The starting design is an antibody Fv set against a largely helical surface of a mobile element protein from Methanosarcina.

Target sequence: MQKIQSKEYFDAVQAYFATYKDPARVYTFLLNTLWTDKYKISEKMYYQRVDVLEMTDNCASFYTGTECTLVLCSNPENQNSN

Starting design: VH: DVQLQESGPSLVKPSQTLSLTCSVTGDSITSDYWSWIRKFPGNRLEYMGYVRSSGSTNYNPSLKSRISITRDTSKNQYYLDLNSVTTEDTATYYCANLNDGYWGQGTLVTVSA VL: DIVLTQSPATLSVTPGNSVSLSCRASQSDGVVIHWYQQKSHESPRLLIKFAILLHSGIPSRFSGSGSGTDFTLSINSVETEDFGMYFCQQSNRNGATFGGGTKLEIK

Computed backbone of the complex, before any changes:
Amino acid sequence: MQKIQSKEYFDAVQAYFATYKDPARVYTFLLNTLWTDKYKISEKMYYQRVDVLEMTDNCASFYTGTECTLVLCSNPENQNSN
Amino acid sequence: DVQLQESGPSLVKPSQTLSLTCSVTGDSITSDYWSWIRKFPGNRLEYMGYVRSSGSTNYNPSLKSRISITRDTSKNQYYLDLNSVTTEDTATYYCANLNDGYWGQGTLVTVSA
Amino acid sequence: DIVLTQSPATLSVTPGNSVSLSCRASQSDGVVIHWYQQKSHESPRLLIKFAILLHSGIPSRFSGSGSGTDFTLSINSVETEDFGMYFCQQSNRNGATFGGGTKLEIK
């Protein structure tokens, strides 16, 4: 499970999900923008079949079945994790 | 502050290799992709390729037979080599970090006999 | 292999009026575009990231919109410093592409 903190990417994901409402499409968009070594995205993550996206005010969580593949949050202080 | 600066010759003869250096300050090239872009007369921009911190590269297919992009992480520099140049390679060459939108000032390279 | 087509090639405008510049992508899936301004003898300046996000330090008269294959850069009340070239650009781990550009010039 990959964790990323970025306000820019979170805002973009939020806008794209509001437009497309398709978790797989939003995930593909996100990975096509995360082609930098900064986030240590593994090659395997590019082929994950994401089918669920959970959005909060601060975080986006991408799932393949019941397994969380990626969590993207705008601000760690605002993340309300369980 | 991140800064990129191109350096190298401004005049290259046909059939020679065009070699440029990008010096990066304010960030490490070990954490991102680092690109070369060129601008032709007539304002057309062309992506040439990138290099990762690992040395892995991606090249524009139109240049793949002639281009090499390498890096030296100890100097925080990356390099462009373009072989067998012609006058059609005359352009302003930029190094850039496309992820964060940082560009060098550009250097005009003229290919002329 | 993504082609970005910008229109019009040249756009003449009187300062104070508003304009829209078009960028169309040849594919809709996974395309993320950014907008750049380039004035004579300057490097490209990032204006809009991810089609819609105003880059830090860019005046609010600039905005981006669109999705799928059709993207628009809008300039509300054009100022004299806005004249120059505008490019859309996409990139991913497989490389990058630039549109052909739109020249914004004084009418």

Numbering is sequential along each chain. Binder residues are marked VH or VL, and all others belong to the target. VL covers the helices, with CDR-L2 over Glu8 to Ala12, CDR-L1 against Phe29, Asn32 and Thr33, and CDR-L3 reaching Trp35, Glu43 and Tyr46. VH meets the stretch from Trp35 to Lys38. All structures and effects on binding are computed rather than measured, and may be mistaken.

## Step 1: VH Asn99Leu

VH Asn99, in CDR-H3, hydrogen-bonds to Tyr9 and rests against Thr36. With leucine, predicted binding is weaker than for the parent, the best design so far. The complex cannot be modelled reliably, but the site may prefer a polar side chain.

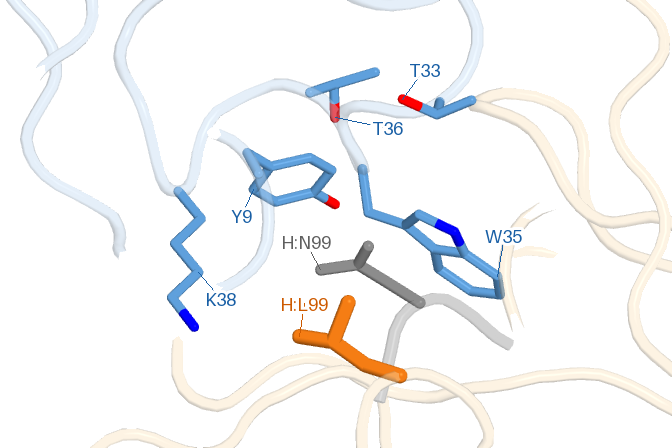
VH Asn99Leu near Tyr9, Thr36 and Lys38, with the old side chain gray, the new one orange and target residues blue. The close-ups each come from a single predicted structure, whose polar contacts are dashed; the description keeps to bonds found in a majority of the models.

## Step 2: VH Thr30Asn

VH Thr30, in CDR-H1, has no consistent contact with the target. The mutant scores level with the parent, which stays. Asparagine makes no lasting contact either, suggesting that the position lies outside the interface.

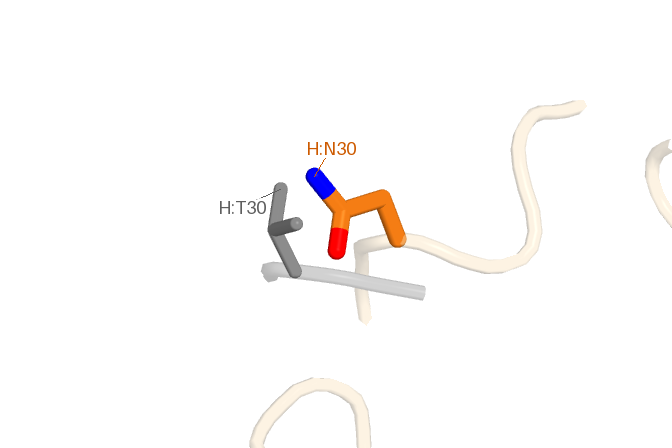
VH Thr30Asn, with no target residue close enough to draw.

## Step 3: VL Asn92Leu

VL Asn92, in CDR-L3, grazes Asn32 and Trp35. Computed binding goes down, and the mutation is dropped. No dependable pose emerges, so the contacts cannot explain the loss.

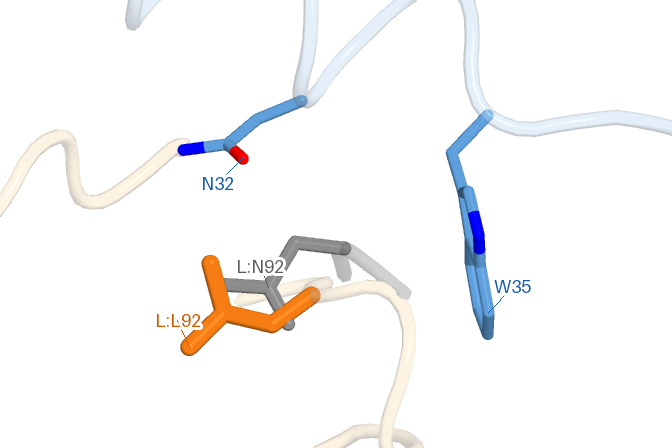
VL Asn92Leu beside Asn32 and Trp35.

## Step 4: VL Ile52Phe

VL Ile52, in CDR-L2, only brushes Ala15. The modelled interaction gets much stronger, and this design becomes the parent. Phenylalanine lies against Ala15, Tyr16 and Thr19, while VL Val32 gains contact with Asn32. The ring probably buries a patch of helix that isoleucine is too short to cover.

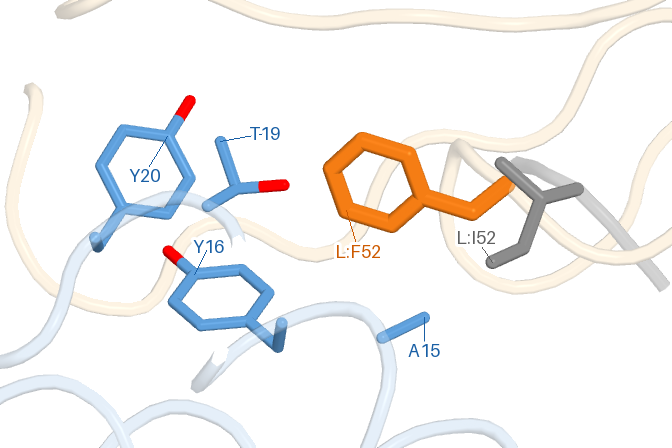
VL Ile52Phe with Ala15, Tyr16, Thr19 and Tyr20.

## Step 5: VL Lys49Ile

The framework residue VL Lys49 lies against Glu8 and forms a salt bridge with it. The mutant scores far below the parent and is discarded. Its pose is uncertain, but isoleucine cannot pair with a carboxylate, a likely source of the loss.

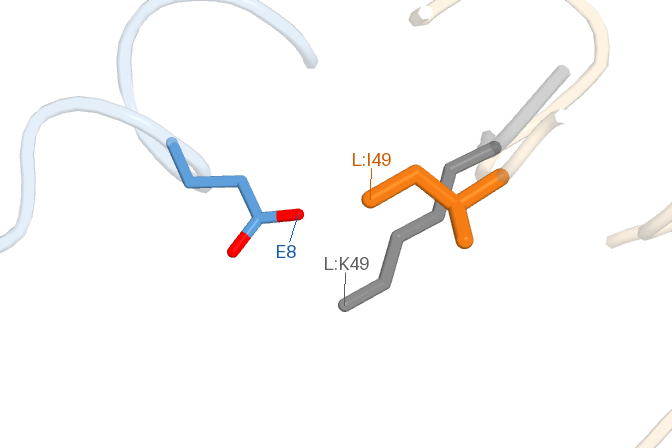
VL Lys49Ile opposite Glu8.

## Step 6: VH Tyr33His + VL Leu53Ile

VH Tyr33, in CDR-H1, contacts Trp35 and Thr36, and VL Leu53, in CDR-L2, covers Asp11 and Ala12. The double mutant is expected to be a much weaker binder and is set aside. Histidine keeps only Thr36, and isoleucine merely skims Asp11. VH Arg52 loses its bonds to Asp37 and the Trp35 backbone, and VH Asp100 comes near the like-charged Glu8. Both chains seem to fit less well, though neither mutation can be singled out.

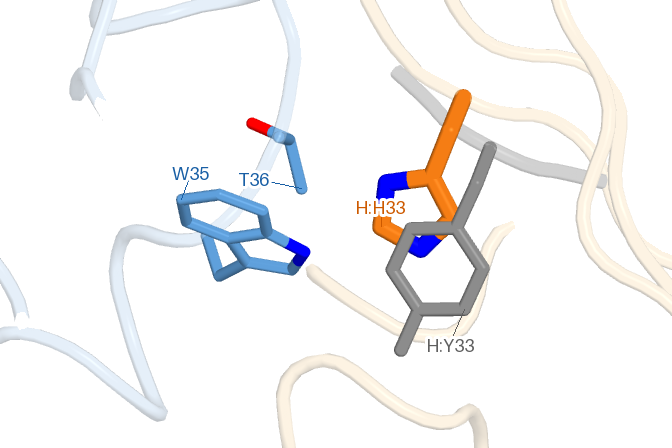
VH Tyr33His beside Trp35 and Thr36.

## Step 7: VL Gly30Phe + Phe50His

VL Gly30, in CDR-L1, makes a backbone hydrogen bond to Asn32. VL Phe50, in CDR-L2, sits among Glu8, Tyr9, Ala12, Phe29 and Thr33. Computed binding falls sharply, so the parent stands. The model gives no trustworthy pose; added bulk at the glycine, a smaller and more polar ring at VL 50, or both could be responsible.

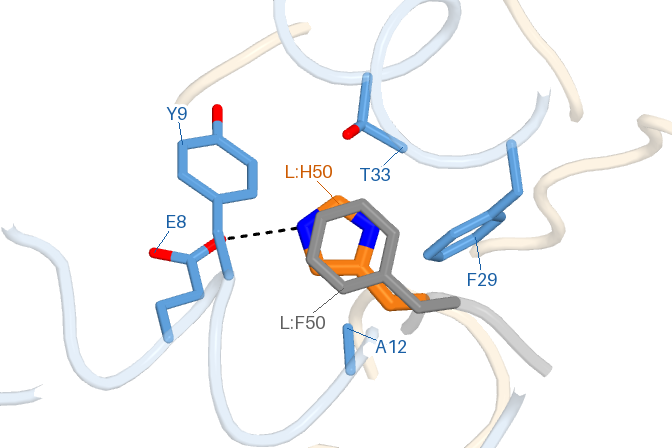
VL Phe50His among Glu8, Tyr9, Ala12, Phe29 and Thr33.

## Step 8: VL Ser28Asn + Phe50Tyr

VL Ser28, in CDR-L1, makes a backbone hydrogen bond to Arg25, and VL Phe50 occupies the site just described. Predicted binding is stronger, and both mutations are carried forward. Asparagine keeps the Arg25 bond and adds one to Tyr16. Tyrosine retains the ring's contacts and hydrogen-bonds to Glu8. Each adds a polar interaction without losing an old contact, so either or both may account for the gain.

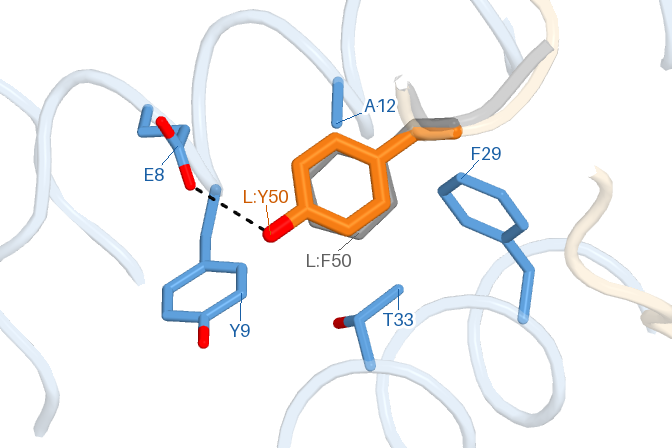
VL Phe50Tyr among Glu8, Tyr9, Ala12, Phe29 and Thr33.

## Step 9: VL Arg93Lys

VL Arg93, in CDR-L3, lies along Trp35 and Tyr46 and forms a salt bridge with Glu43. The modelled interaction gets much weaker, and arginine stays. Lysine holds only Trp35, and new VH contacts with Thr36 and Lys38 do not compensate. Charge alone seems insufficient: the longer reach and flat guanidinium of arginine probably let it engage acid and aromatic ring together.

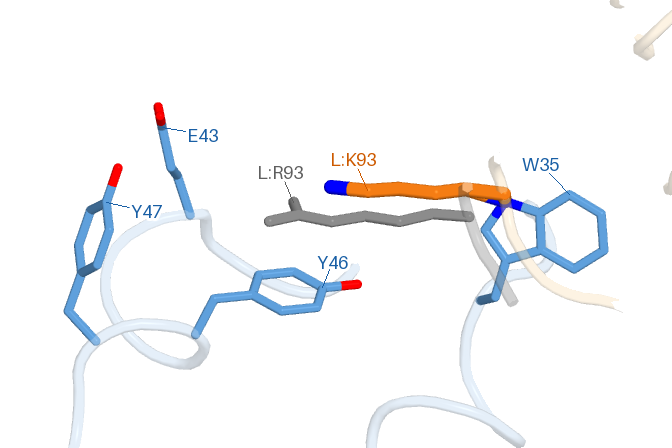
VL Arg93Lys with Trp35, Glu43, Tyr46 and Tyr47.

## Step 10: VL Val31Phe

VL Val31, in CDR-L1, lightly touches Tyr16, Phe29 and Asn32. This variant scores far below the parent and is not kept. The ring manages only a faint contact with Asn32, and may be too large for the space beneath the loop.

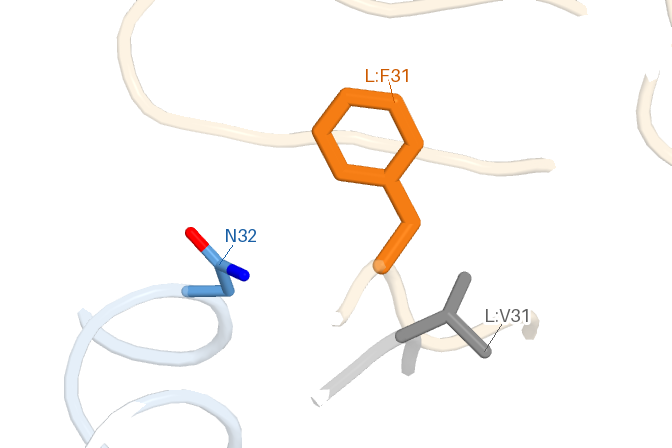
VL Val31Phe beside Asn32.

## Step 11: VL Phe52Ile

VL Phe52 covers Ala15, Tyr16 and Thr19, and this mutation restores the starting residue. Computed binding drops steeply, so phenylalanine remains. Isoleucine reaches only Ala15, which supports the reading of step 4.

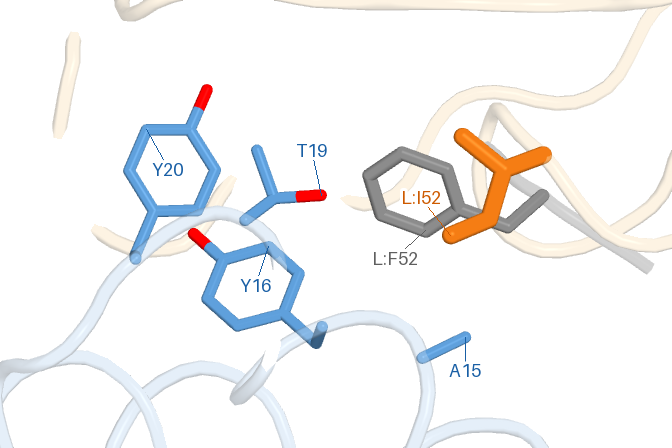
VL Phe52Ile with Ala15, Tyr16, Thr19 and Tyr20.

## Step 12: VH Asn99Arg

In the current parent, VH Asn99 makes only slight contact with Tyr9 and Thr36. The mutant is expected to be a stronger binder and becomes the parent. Arginine settles against Thr36, while VH Arg52 loses its packing with Asp37. These contacts explain little, but a positive charge may suit a surface bearing Glu8 and Asp37, as the nonpolar leucine of step 1 would not.

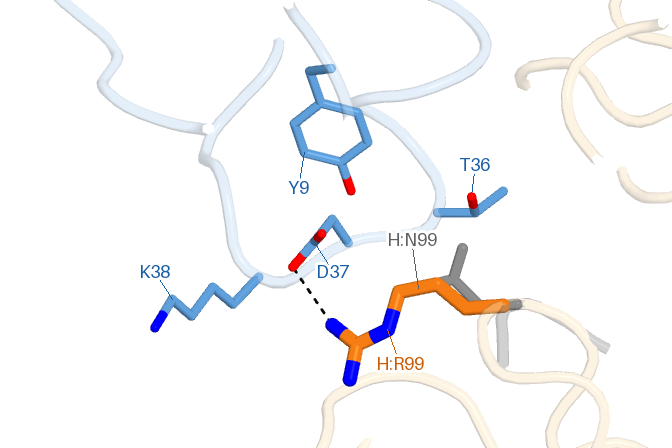
VH Asn99Arg near Tyr9, Thr36, Asp37 and Lys38.

## Step 13: VH Asp32Glu + Tyr33Leu

In CDR-H1, VH Asp32 now just grazes Asp37, and VH Tyr33 rests on Trp35 and Thr36. Predicted binding is about the same, and the parent is retained. Glutamate finds no steady partner, and leucine trades Trp35 for Asp37 while keeping Thr36. An aromatic ring appears dispensable here, at least in this pairing.

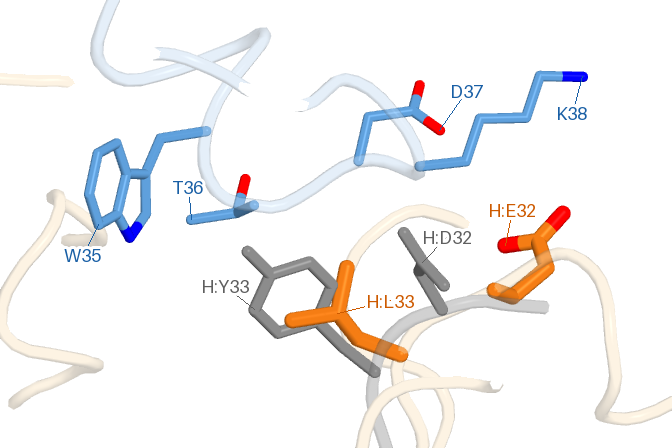
VH Asp32Glu + Tyr33Leu beside Trp35, Thr36, Asp37 and Lys38.

## Step 14: VH Tyr33Trp

Here VH Tyr33, the neighbour of Trp35 and Thr36, changes alone. Computed binding hardly moves, so tyrosine stays. Tryptophan contacts only Thr36, but VH Tyr50 and VH Arg52 gain hydrogen bonds to Trp35, and VH Arg99 forms a salt bridge with Glu8. These gains may offset the lost packing.

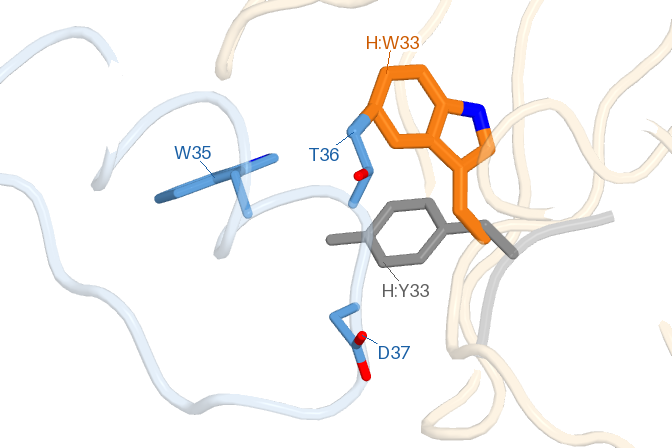
VH Tyr33Trp beside Trp35, Thr36 and Asp37.

## Step 15: VL Val31Thr

VL Val31 is in light contact with Tyr16 and Phe29. With threonine, predicted binding is much weaker, and the mutation is dropped. Only a faint contact with Phe29 survives. VL Asn28 loses both hydrogen bonds and VL Phe52 loses Thr19, although VH Ser31 gains a backbone bond to Lys38. Since both a larger residue and a polar one of similar size fare poorly, valine probably positions the loop through a snug hydrophobic fit.

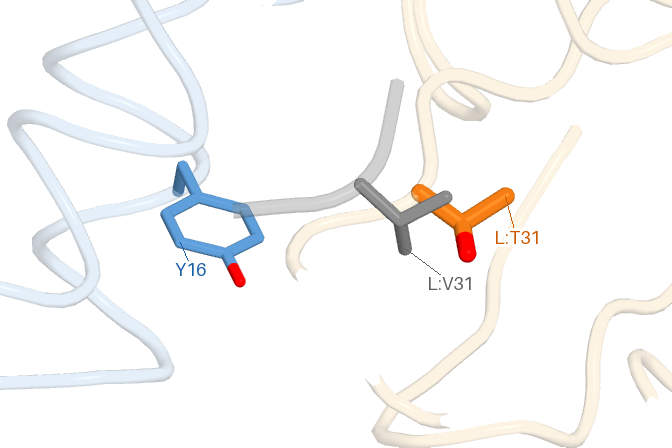
VL Val31Thr near Tyr16.

## Step 16: VL Gly30Phe

VL Gly30, whose backbone bonds to Asn32, is now mutated alone. The design scores far below the parent, and glycine is kept. Phenylalanine preserves that bond and adds contacts with Arg25 and Thr28, but VL Asn28 loses both hydrogen bonds and VL Phe52 loses Tyr16. The ring seems to displace its neighbours, which may also have contributed in step 7.

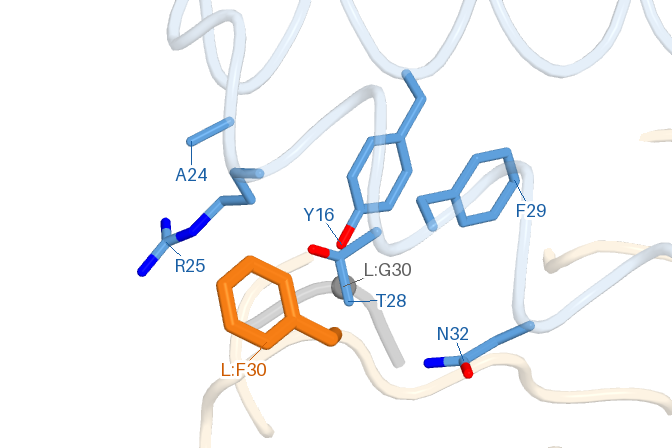
VL Gly30Phe with Tyr16, Arg25, Thr28, Phe29 and Asn32.

## Step 17: VL Asn28Asp

VL Asn28 hydrogen-bonds to Tyr16 and, through a backbone bond, to Arg25. The modelled interaction gets far weaker, leaving the parent in place. Aspartate exchanges both bonds for a salt bridge with Arg25, while VH Arg52 and VH Ser54 gain contacts around Thr36 and Asp37. An exposed ion pair is probably worth less than the two bonds it replaces.

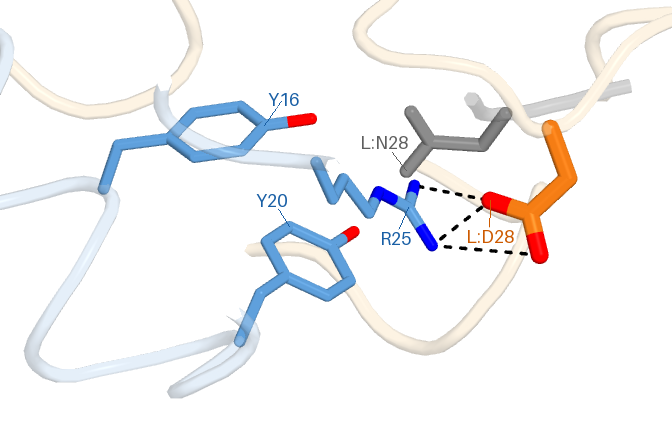
VL Asn28Asp with Tyr16, Tyr20 and Arg25.

## Step 18: VL Asn28Gln

This mutation keeps the amide of VL Asn28, the partner of Tyr16 and Arg25, but adds a methylene. Computed binding goes down sharply, and asparagine is retained. Glutamine loses both bonds and only skims Arg25, suggesting that length matters here as well as chemistry.

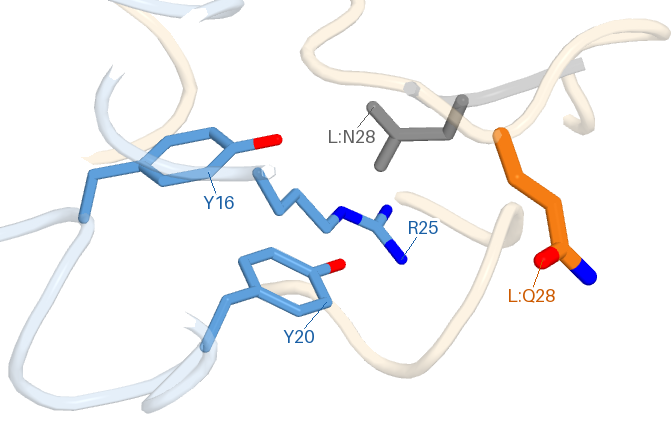
VL Asn28Gln with Tyr16, Tyr20 and Arg25.

## The final design and the target's preferences

The best design is that of step 12, carrying VH Asn99Arg and VL Ser28Asn + Phe50Tyr + Ile52Phe. It scores far above the start, and its interface is modelled with confidence.

Final design: VH: DVQLQESGPSLVKPSQTLSLTCSVTGDSITSDYWSWIRKFPGNRLEYMGYVRSSGSTNYNPSLKSRISITRDTSKNQYYLDLNSVTTEDTATYYCANLRDGYWGQGTLVTVSA VL: DIVLTQSPATLSVTPGNSVSLSCRASQNDGVVIHWYQQKSHESPRLLIKYAFLLHSGIPSRFSGSGSGTDFTLSINSVETEDFGMYFCQQSNRNGATFGGGTKLEIK

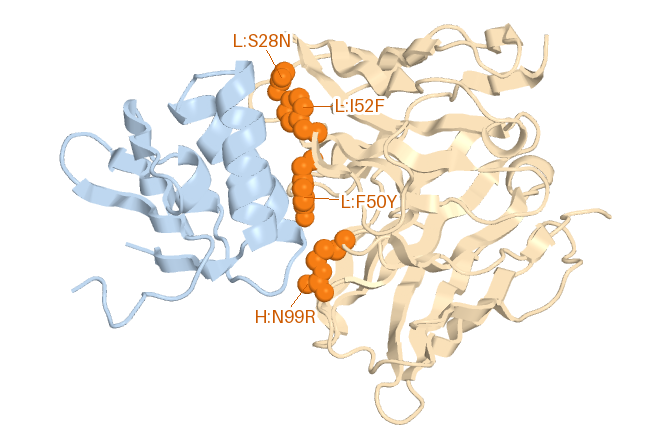
The final complex, with the target pale blue, the binder pale orange and side chains that differ from the start as orange spheres.

The predictions favor an interface carried mainly by VL. They call for aromatic rings in CDR-L2: phenylalanine at VL 52 over Ala15, Tyr16, Thr19 and Tyr20, and tyrosine at VL 50 against Ala12, Phe29 and Thr33, with its hydroxyl available to Glu8. The target's acids are best met by lysine at VL 49 for Glu8 and arginine at VL 93 for Glu43. CDR-L1 needs a precise fit, with a short neutral amide at VL 28, glycine at VL 30 and valine at VL 31. On VH, arginine is favored at position 99, while positions 30, 32 and 33 appear more tolerant.

The predictions argue against aliphatic replacements at VH 99, VL 49 and VL 92, a smaller side chain at VL 52, and bulk at VL 30 or 31. Even conservative swaps at VL 28, 31 and 93 are best avoided, because this surface appears to select for length and shape as well as charge and polarity.